The target was a pyridoxamine 5'-phosphate oxidase N-terminal domain-containing protein from Actinomycetes.

Target sequence: MSRHGLDWDDPRLDGFWSQRRYATVTTLRRDGRPHTVPVAPVVDRTGRRVLILAAGSSQKVRNVEAAGGEARVTVCEIDGRHWVTVEGRAHVVRDPAVVADAERRYAERFRQPRVNPERVIVVVDVDRLLGTLGER

Starting minibinder: MSSAELAARAAEIRYELRQLRRLRRRLVRRARALRARGAGGNSAAGDEAGEISDEIDFVDGMLNFLEDELDDIEAEQRRRRHRHHHHHHH

Predicted starting complex, target first:
């Protein structure tokens, strides 16, 4: 593990990911320029994934789909001097069962999301966790 | 929080919700118009519509956060009214 990496079983992550907050997601446009917008991320710790509820027409979704299913993505959550960044590869899932599962998980961290017929899920398969959660 | 502070915060949230709902309607209309131009082959209009859809996603999140806080405030206001009513009937 690199000196900057966090371990998935770090107990400080329980407290960090139980708090409601926005993160930023960065995706790459077709020409390589970054695109960063706020999101309310859902962490699936067992699957080592981040799930983002998004409108299918949104630019973050367009960027991920344009990359052909291996889009490089980062998600950065900040709380004062503590932060966690996810680095991973993303794809878009439109299957209603997957969307419904992500909505249930979203409601566990946040609240029941608004109804959105065009909702899709950006699934980030996490390669690396980075950040600082203070002294161990 | 005092009862006056709860009422003031609730009023502020109701105002913010009204403004966000108005903004959301404008964004939806604009995204629709831009999508029509993007379907005609205008890739810049298609990109702008996508960015407005990102903004709508954010506005929906803000609505959720504020609605949750307002629900908590209104529940606390109801609890205080019941305590006050119960006290007066002892």
């Amino acid at each position: 593990m690199s000196r900057h990496g966090l371990d998935w079983d770090d107990p400080r992550l329980d407290g960090f990911w139980s708090q409601r907050r926005y993160a930023t997601v960065t995706t790459l446009r077709r020409d390589g320029r970054p695109h960063t917008v706020p999101v309310a991320p859902v962490v699936d710790r067992t699957g080592r994934r981040v799930l983002i509820l998004a409108a299918g027409s949104s630019q973050k979704v367009r960027n991920v789909e344009a990359a052909g299913g291996e889009a490089r993505v980062t998600v950065c959550e900040i709380d004062g001097r503590h932060w966690v960044t996810v680095e991973g590869r993303a794809h878009v899932v439109r299957d209603p069962a997957v969307v419904a599962d992500a909505e249930r998980r979203y409601a566990e961290r946040f609240r029941q999301p608004r109804v959105n017929p065009e909702r899709v899920i950006v699934v980030v398969d996490v390669d690396r966790l980075l950040g600082t959660l203070g002294e161990r | 929080m005092s009862s006056a502070e709860l009422a003031a915060r609730a009023a502020e949230i109701r105002y913010e919700l009204r403004q966000l709902r108005r903004l959301r309607r404008r964004l939806v209309r604009r995204a629709r118009a831009l999508r029509a131009r993007g379907a005609g082959g205008n890739s810049a209009a298609g990109d702008e519509a996508g960015e407005i859809s990102d903004e709508i996603d954010f506005v929906d999140g803000m609505l959720n956060f504020l609605e949750d806080e307002l629900d908590d405030i209104e529940a606390e206001q109801r609890r205080r009214r019941h305590r006050h009513h119960h006290h007066h009937h002892h």

Nothing was measured in a laboratory: every structure and every effect described here was a computational prediction.

The first mutant, G50->A/S53->T/N64->D, altered the binder's second helix. In the starting design, which served as the baseline, G50 shared a backbone hydrogen bond with target Q59, S53 hydrogen-bonded to target S57, and N64 lay against target R111. Predicted affinity improved. A50 kept the backbone bond and added contact with target Q59 and R62, while T53 rested on target S57 and S58 without the hydrogen bond. D64 formed a salt bridge with target R114 and bonded to its backbone. Extra packing and an acid beside arginine probably helped, though no edit could be credited alone. All three entered the baseline.

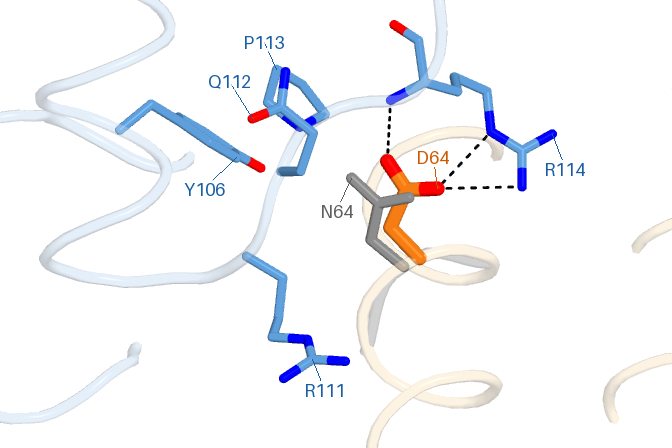
N64->D near target R111 and R114, with the old side chain gray, the new one orange and target residues blue. The close-ups each come from a single predicted structure, whose polar contacts are dashed; the text follows the consensus of the predictions, so the two can differ.

R24->Y/D54->Y replaced an arginine near the like charge of target R114, and an aspartate that bonded to target H35, the Q59 and K60 backbone, and the K60 side chain. Carrying these edits, the modelled complex appeared far less stable than the baseline. The pose shifted, with Y24 on target A55 and N116, and Y54 on target R29, H35 and Q59. A bulky, neutral ring probably could not replace the aspartate's polar network.

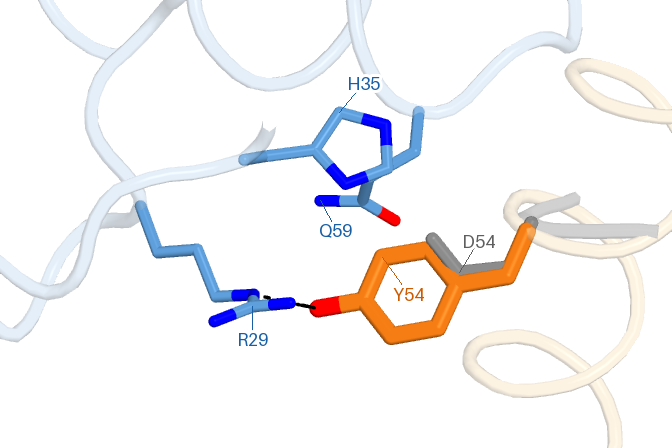
D54->Y with target R29, H35 and Q59, the old binder overlaid on the new pose.

A50->N/F65->H changed the alanine beside target Q59 and R62 and the ring lying on target Y22 and F110. All told, the mutant was predicted to bind much like the baseline and was not kept. N50 added a hydrogen bond to target Q59, and H65 bonded to target Y22 and Y106 while retaining the ring contacts. Binder G46 and D47 lost their bonds to target R62, perhaps offsetting these gains.

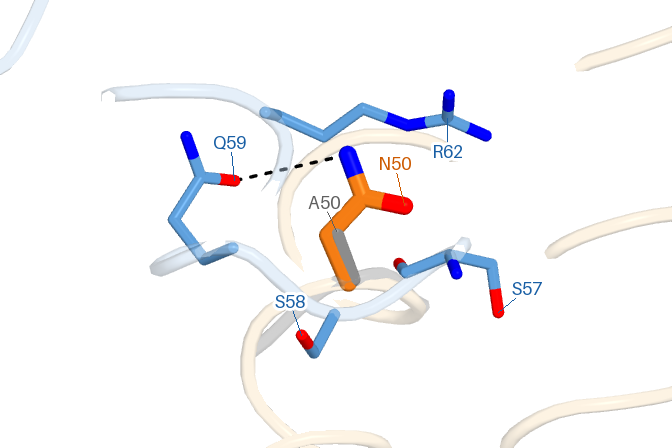
A50->N beside target S57, S58, Q59 and R62.

E51->M/D54->V/D57->R removed three acids: E51 had paired with target R29, and D54 and D57 with target K60. Against the baseline, the mutant lost heavily on predicted affinity. It could not be placed reliably, so its contacts were unknown. Removing negative charge and adding an arginine opposite a basic patch was a likely cause.

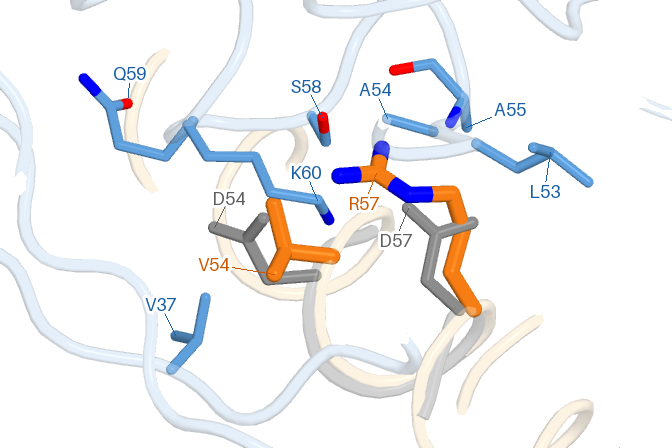
D54->V/D57->R overlaid on the earlier pose, near target V37, A55, Q59 and K60.

In G46->K/D68->E, the glycine's backbone had bonded to target R62, and the aspartate had paired with target R111. Introduced into the binder, these edits left computed affinity about the same, and the baseline stood. K46 only grazed target R62, while E68 paired with target R20 and still touched R111. One salt bridge seemingly substituted for another.

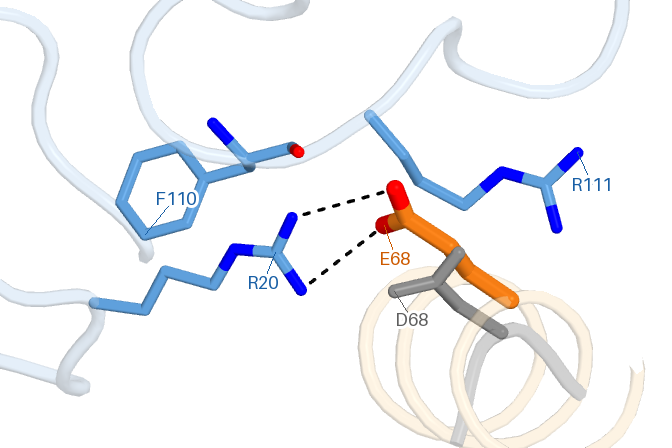
D68->E with target R20, F110 and R111.

T53->N/F58->W changed the residues resting on target S57 and S58 and on target Y22 and P38, respectively. Predicted affinity fell below the baseline's. Both new residues kept those partners, and N53 even added a hydrogen bond to target S57, so the contacts did not explain the loss.

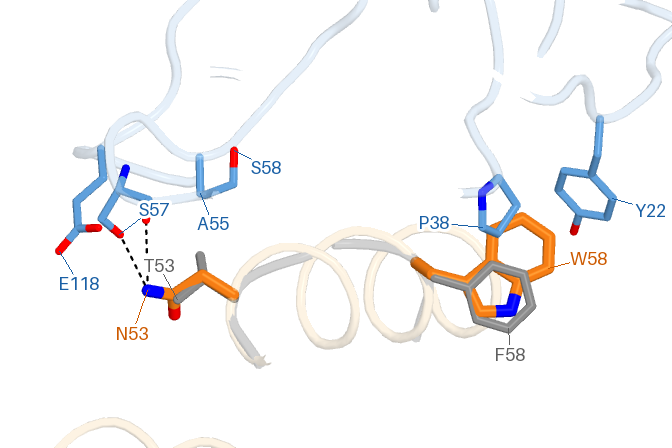
T53->N/F58->W near target Y22, P38, S57 and S58.

Before G46->W/E51->H/G61->I, G46 bonded to target R62, E51 engaged target R29, H35 and Q59, and G61 scarcely reached target Y22. With these edits, the modelled complex appeared about as stable as the baseline, which was retained. W46 made little contact, H51 hydrogen-bonded to target R29, and I61 settled against target Y22, V39 and A40. The new packing may have been cancelled by the lost E51 salt bridge and the withdrawal of binder M62 from target Y22.

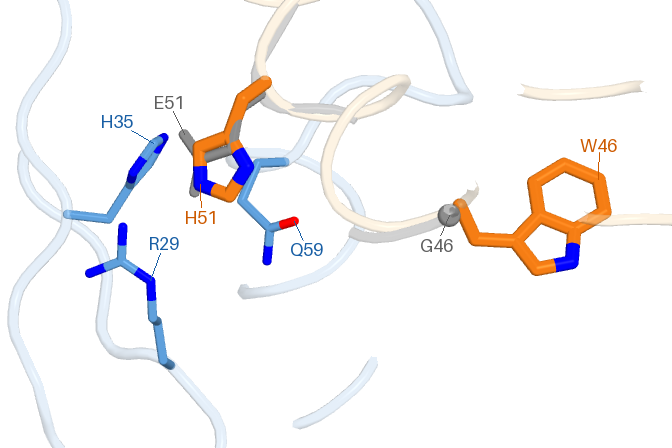
G46->W/E51->H with target R29, H35 and Q59.

D47->M/M62->V replaced an acid paired with target R62 and a methionine that met target Y22 through packing and a backbone hydrogen bond. Overall, the mutant was expected to bind no differently and was set aside. M47 made only glancing contact, and V62 stayed against target Y22 without the bond, suggesting that neither polar link was essential.

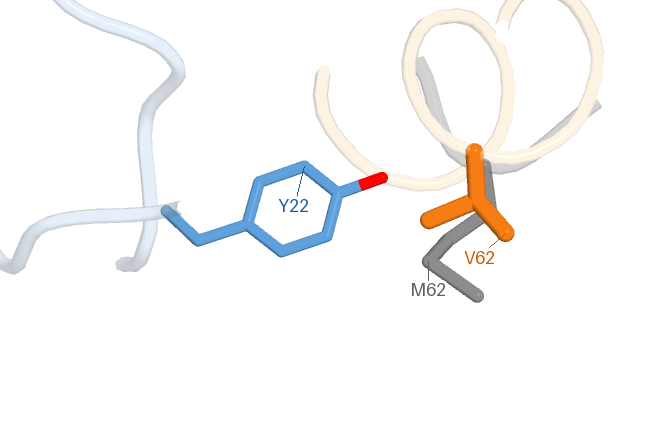
M62->V beside target Y22.

E51->S/D57->P removed the acid paired with target R29 and another that touched target A54, bonded to the A55 backbone and paired with K60. The mutant lost to the baseline by a wide margin in predicted affinity. S51 merely brushed target Q59, and P57 made a backbone bond to target Y22. Both salt bridges were gone, and proline may also have distorted the helix.

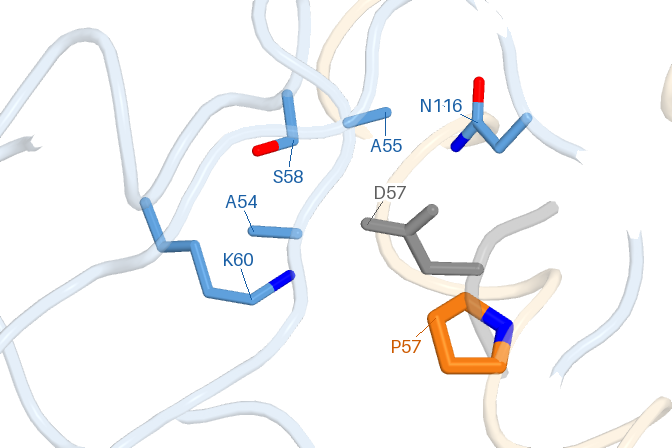
D57->P near target A54, A55 and K60.

A50->D/D54->Y/D60->N altered the alanine against target Q59 and R62 and the aspartates paired with target K60 and R114. Once in the binder, these edits severely compromised predicted affinity. No dependable binding arrangement emerged. The added acid presumably could not compensate for the two removed from their partners.

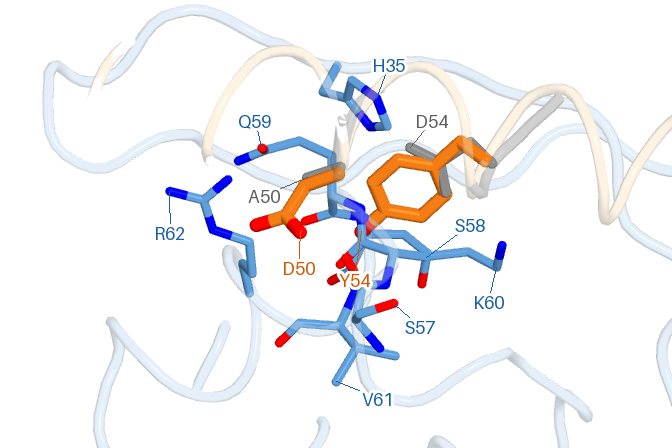
A50->D/D54->Y overlaid on the earlier pose, near target H35, Q59, K60 and R62.

R24->Y/A50->Q/D64->Y changed the arginine near target R114, the alanine on target Q59 and R62, and the acid bonded to target R114. Computed affinity dropped far below the baseline's. The binder adopted a different pose, with Y24 on target A55 and N116, Y64 on target L53 and Y106, and Q50 hardly engaged. The new aromatic contacts apparently did not make up for the original arrangement.

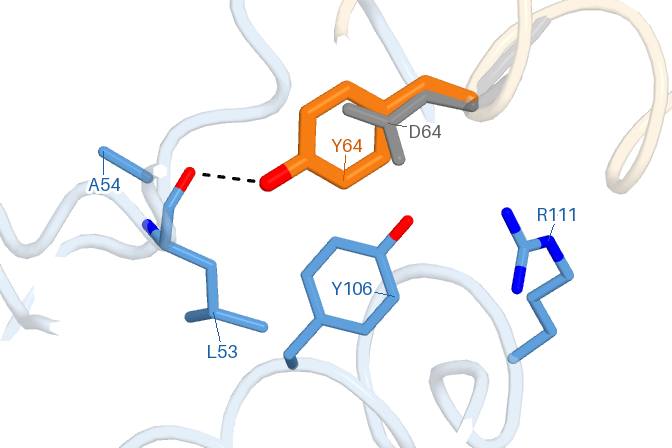
D64->Y with target L53, Y106 and R111, the old binder overlaid on the new pose.

R24->L/D54->E removed the positive charge near target R114 and lengthened the acid held by target H35, Q59 and K60. Carrying this pair, the predicted complex appeared less stable than the baseline. L24 found no lasting partner. E54 kept the bonds to target Q59 and K60 but not the hydrogen bond to H35, and binder D64 lost its salt bridge. Side-chain length may therefore have mattered at binder position 54, although that edit was not tested alone.

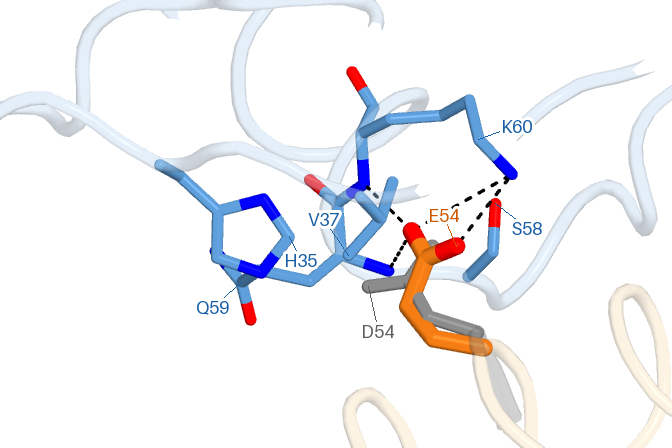
D54->E among target H35, V37, S58, Q59 and K60.

D57->W/F58->E/E67->M replaced the acids paired with target K60 and R114 and the ring on target Y22 and P38. All told, the mutant was predicted to bind far more weakly. In a shifted pose, W57 lay along target S57, Q59 and R62, E58 paired with target R29, and M67 touched target R114. Reversing the acidic and aromatic character of binder positions 57 and 58 probably left both mismatched to their original sites.

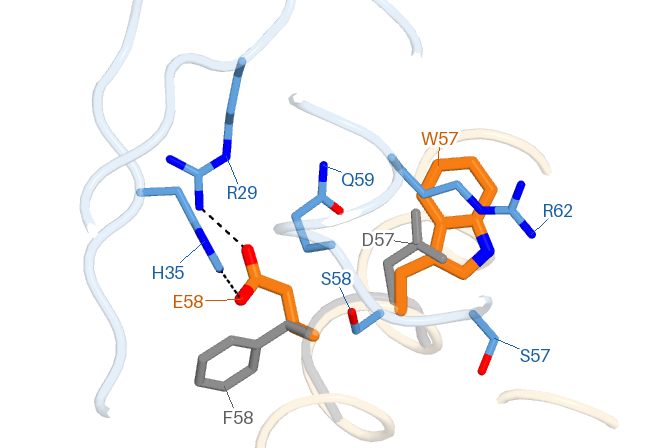
D57->W/F58->E with target R29, S57, Q59 and R62, the old binder overlaid on the new pose.

A50->F/D68->A enlarged the residue against target Q59 and R62 and removed the acid paired with target R111. The mutant roughly tied with the baseline on predicted affinity and was not adopted. F50 kept the backbone bond and spread onto target S57 and S58, while A68 touched target R20 and R111. Binder position 50 seemed to have room for a ring, and position 68 seemed not to need a charge.

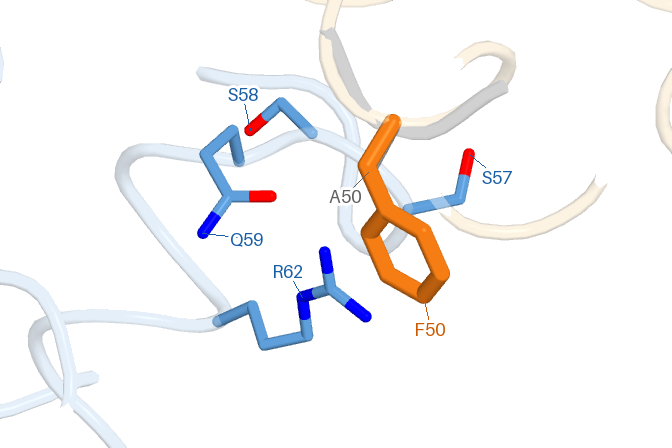
A50->F beside target S57, S58, Q59 and R62.

In L63->Q/F65->P, the leucine had leaned on target R114, and the phenylalanine on target Y22 and F110. Introduced together, the edits reduced computed affinity. Q63 and P65 both made only faint contact. Histidine at binder position 65 had been tolerated in another mutant, so losing the aromatic ring or straining the helix with proline were plausible causes, as was the lost leucine contact.

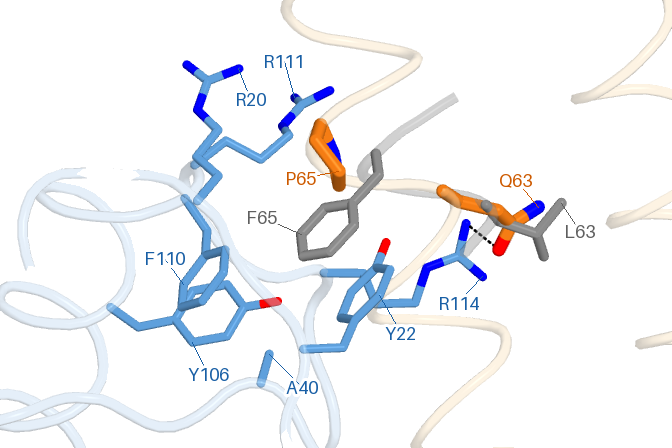
L63->Q/F65->P near target Y22, F110 and R114.

G61->A/D68->G added a methyl group where the binder scarcely reached target Y22 and removed the side chain paired with target R111. Predicted affinity improved over the baseline, and both edits were kept. A61 lightly touched target Y22, A40 and Y106, and the G68 backbone bonded to target R20. Binder F58 gained contact with target V39, and binder D64 exchanged its bond to the target R114 backbone for one to Y106. Alanine may have steadied the helix, or the pair may have allowed a closer fit, but their effects were not separated.

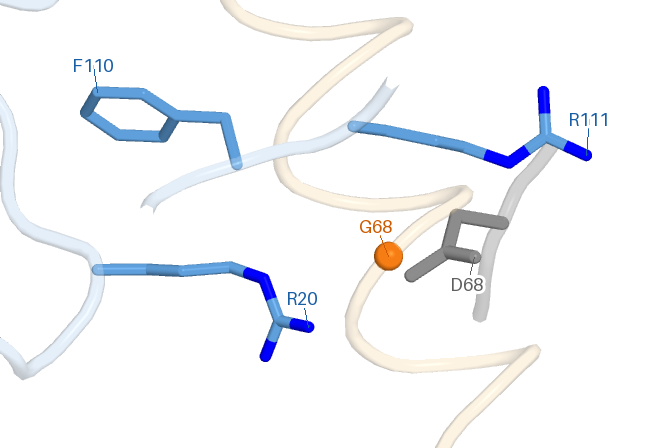
D68->G with target R20, F110 and R111.

The best design carried G50->A/S53->T/G61->A/N64->D/D68->G. Its interface was modelled with confidence, and it was predicted to bind far better than the start.

Final sequence: MSSAELAARAAEIRYELRQLRRLRRRLVRRARALRARGAGGNSAAGDEAAEITDEIDFVDAMLDFLEGELDDIEAEQRRRRHRHHHHHHH

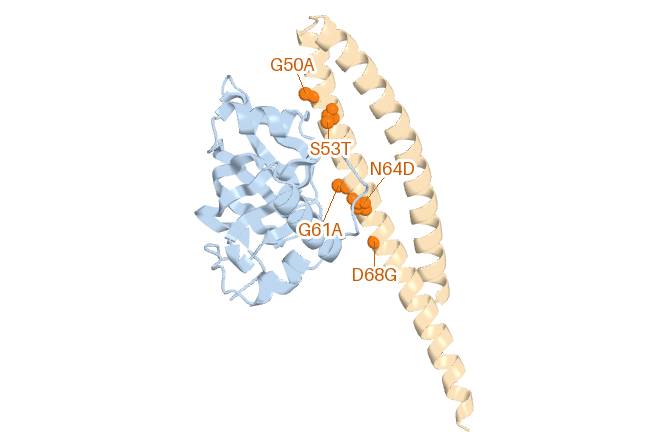
The final complex, with the target pale blue, the binder pale orange and side chains that differ from the start as orange spheres.

The predictions favored an acidic second helix laid across a basic target surface. At its center, binder D54 and D57 paired with target K60 and bonded to nearby backbone, a role that appeared to suit short carboxylates. Every mutant that changed either fared worse, although each also carried other edits. Around them, binder E51 paired with target R29, D60 with target R114, and E67 and D71 with target R111, while D64 hydrogen-bonded to target Y106. Binder F58 and F65 covered the patch around target Y22, with histidine tolerated at 65.

The favored design had small residues at binder positions 50, 61 and 68 and threonine at 53, though positions 46, 47, 50, 61, 62 and 68 accepted other side chains with little predicted change. The predictions argued against combinations that removed or enlarged the central aspartates, replaced F58, or put proline into the binding helix. New contacts from bulky aromatics were not favored when they came with a displaced pose.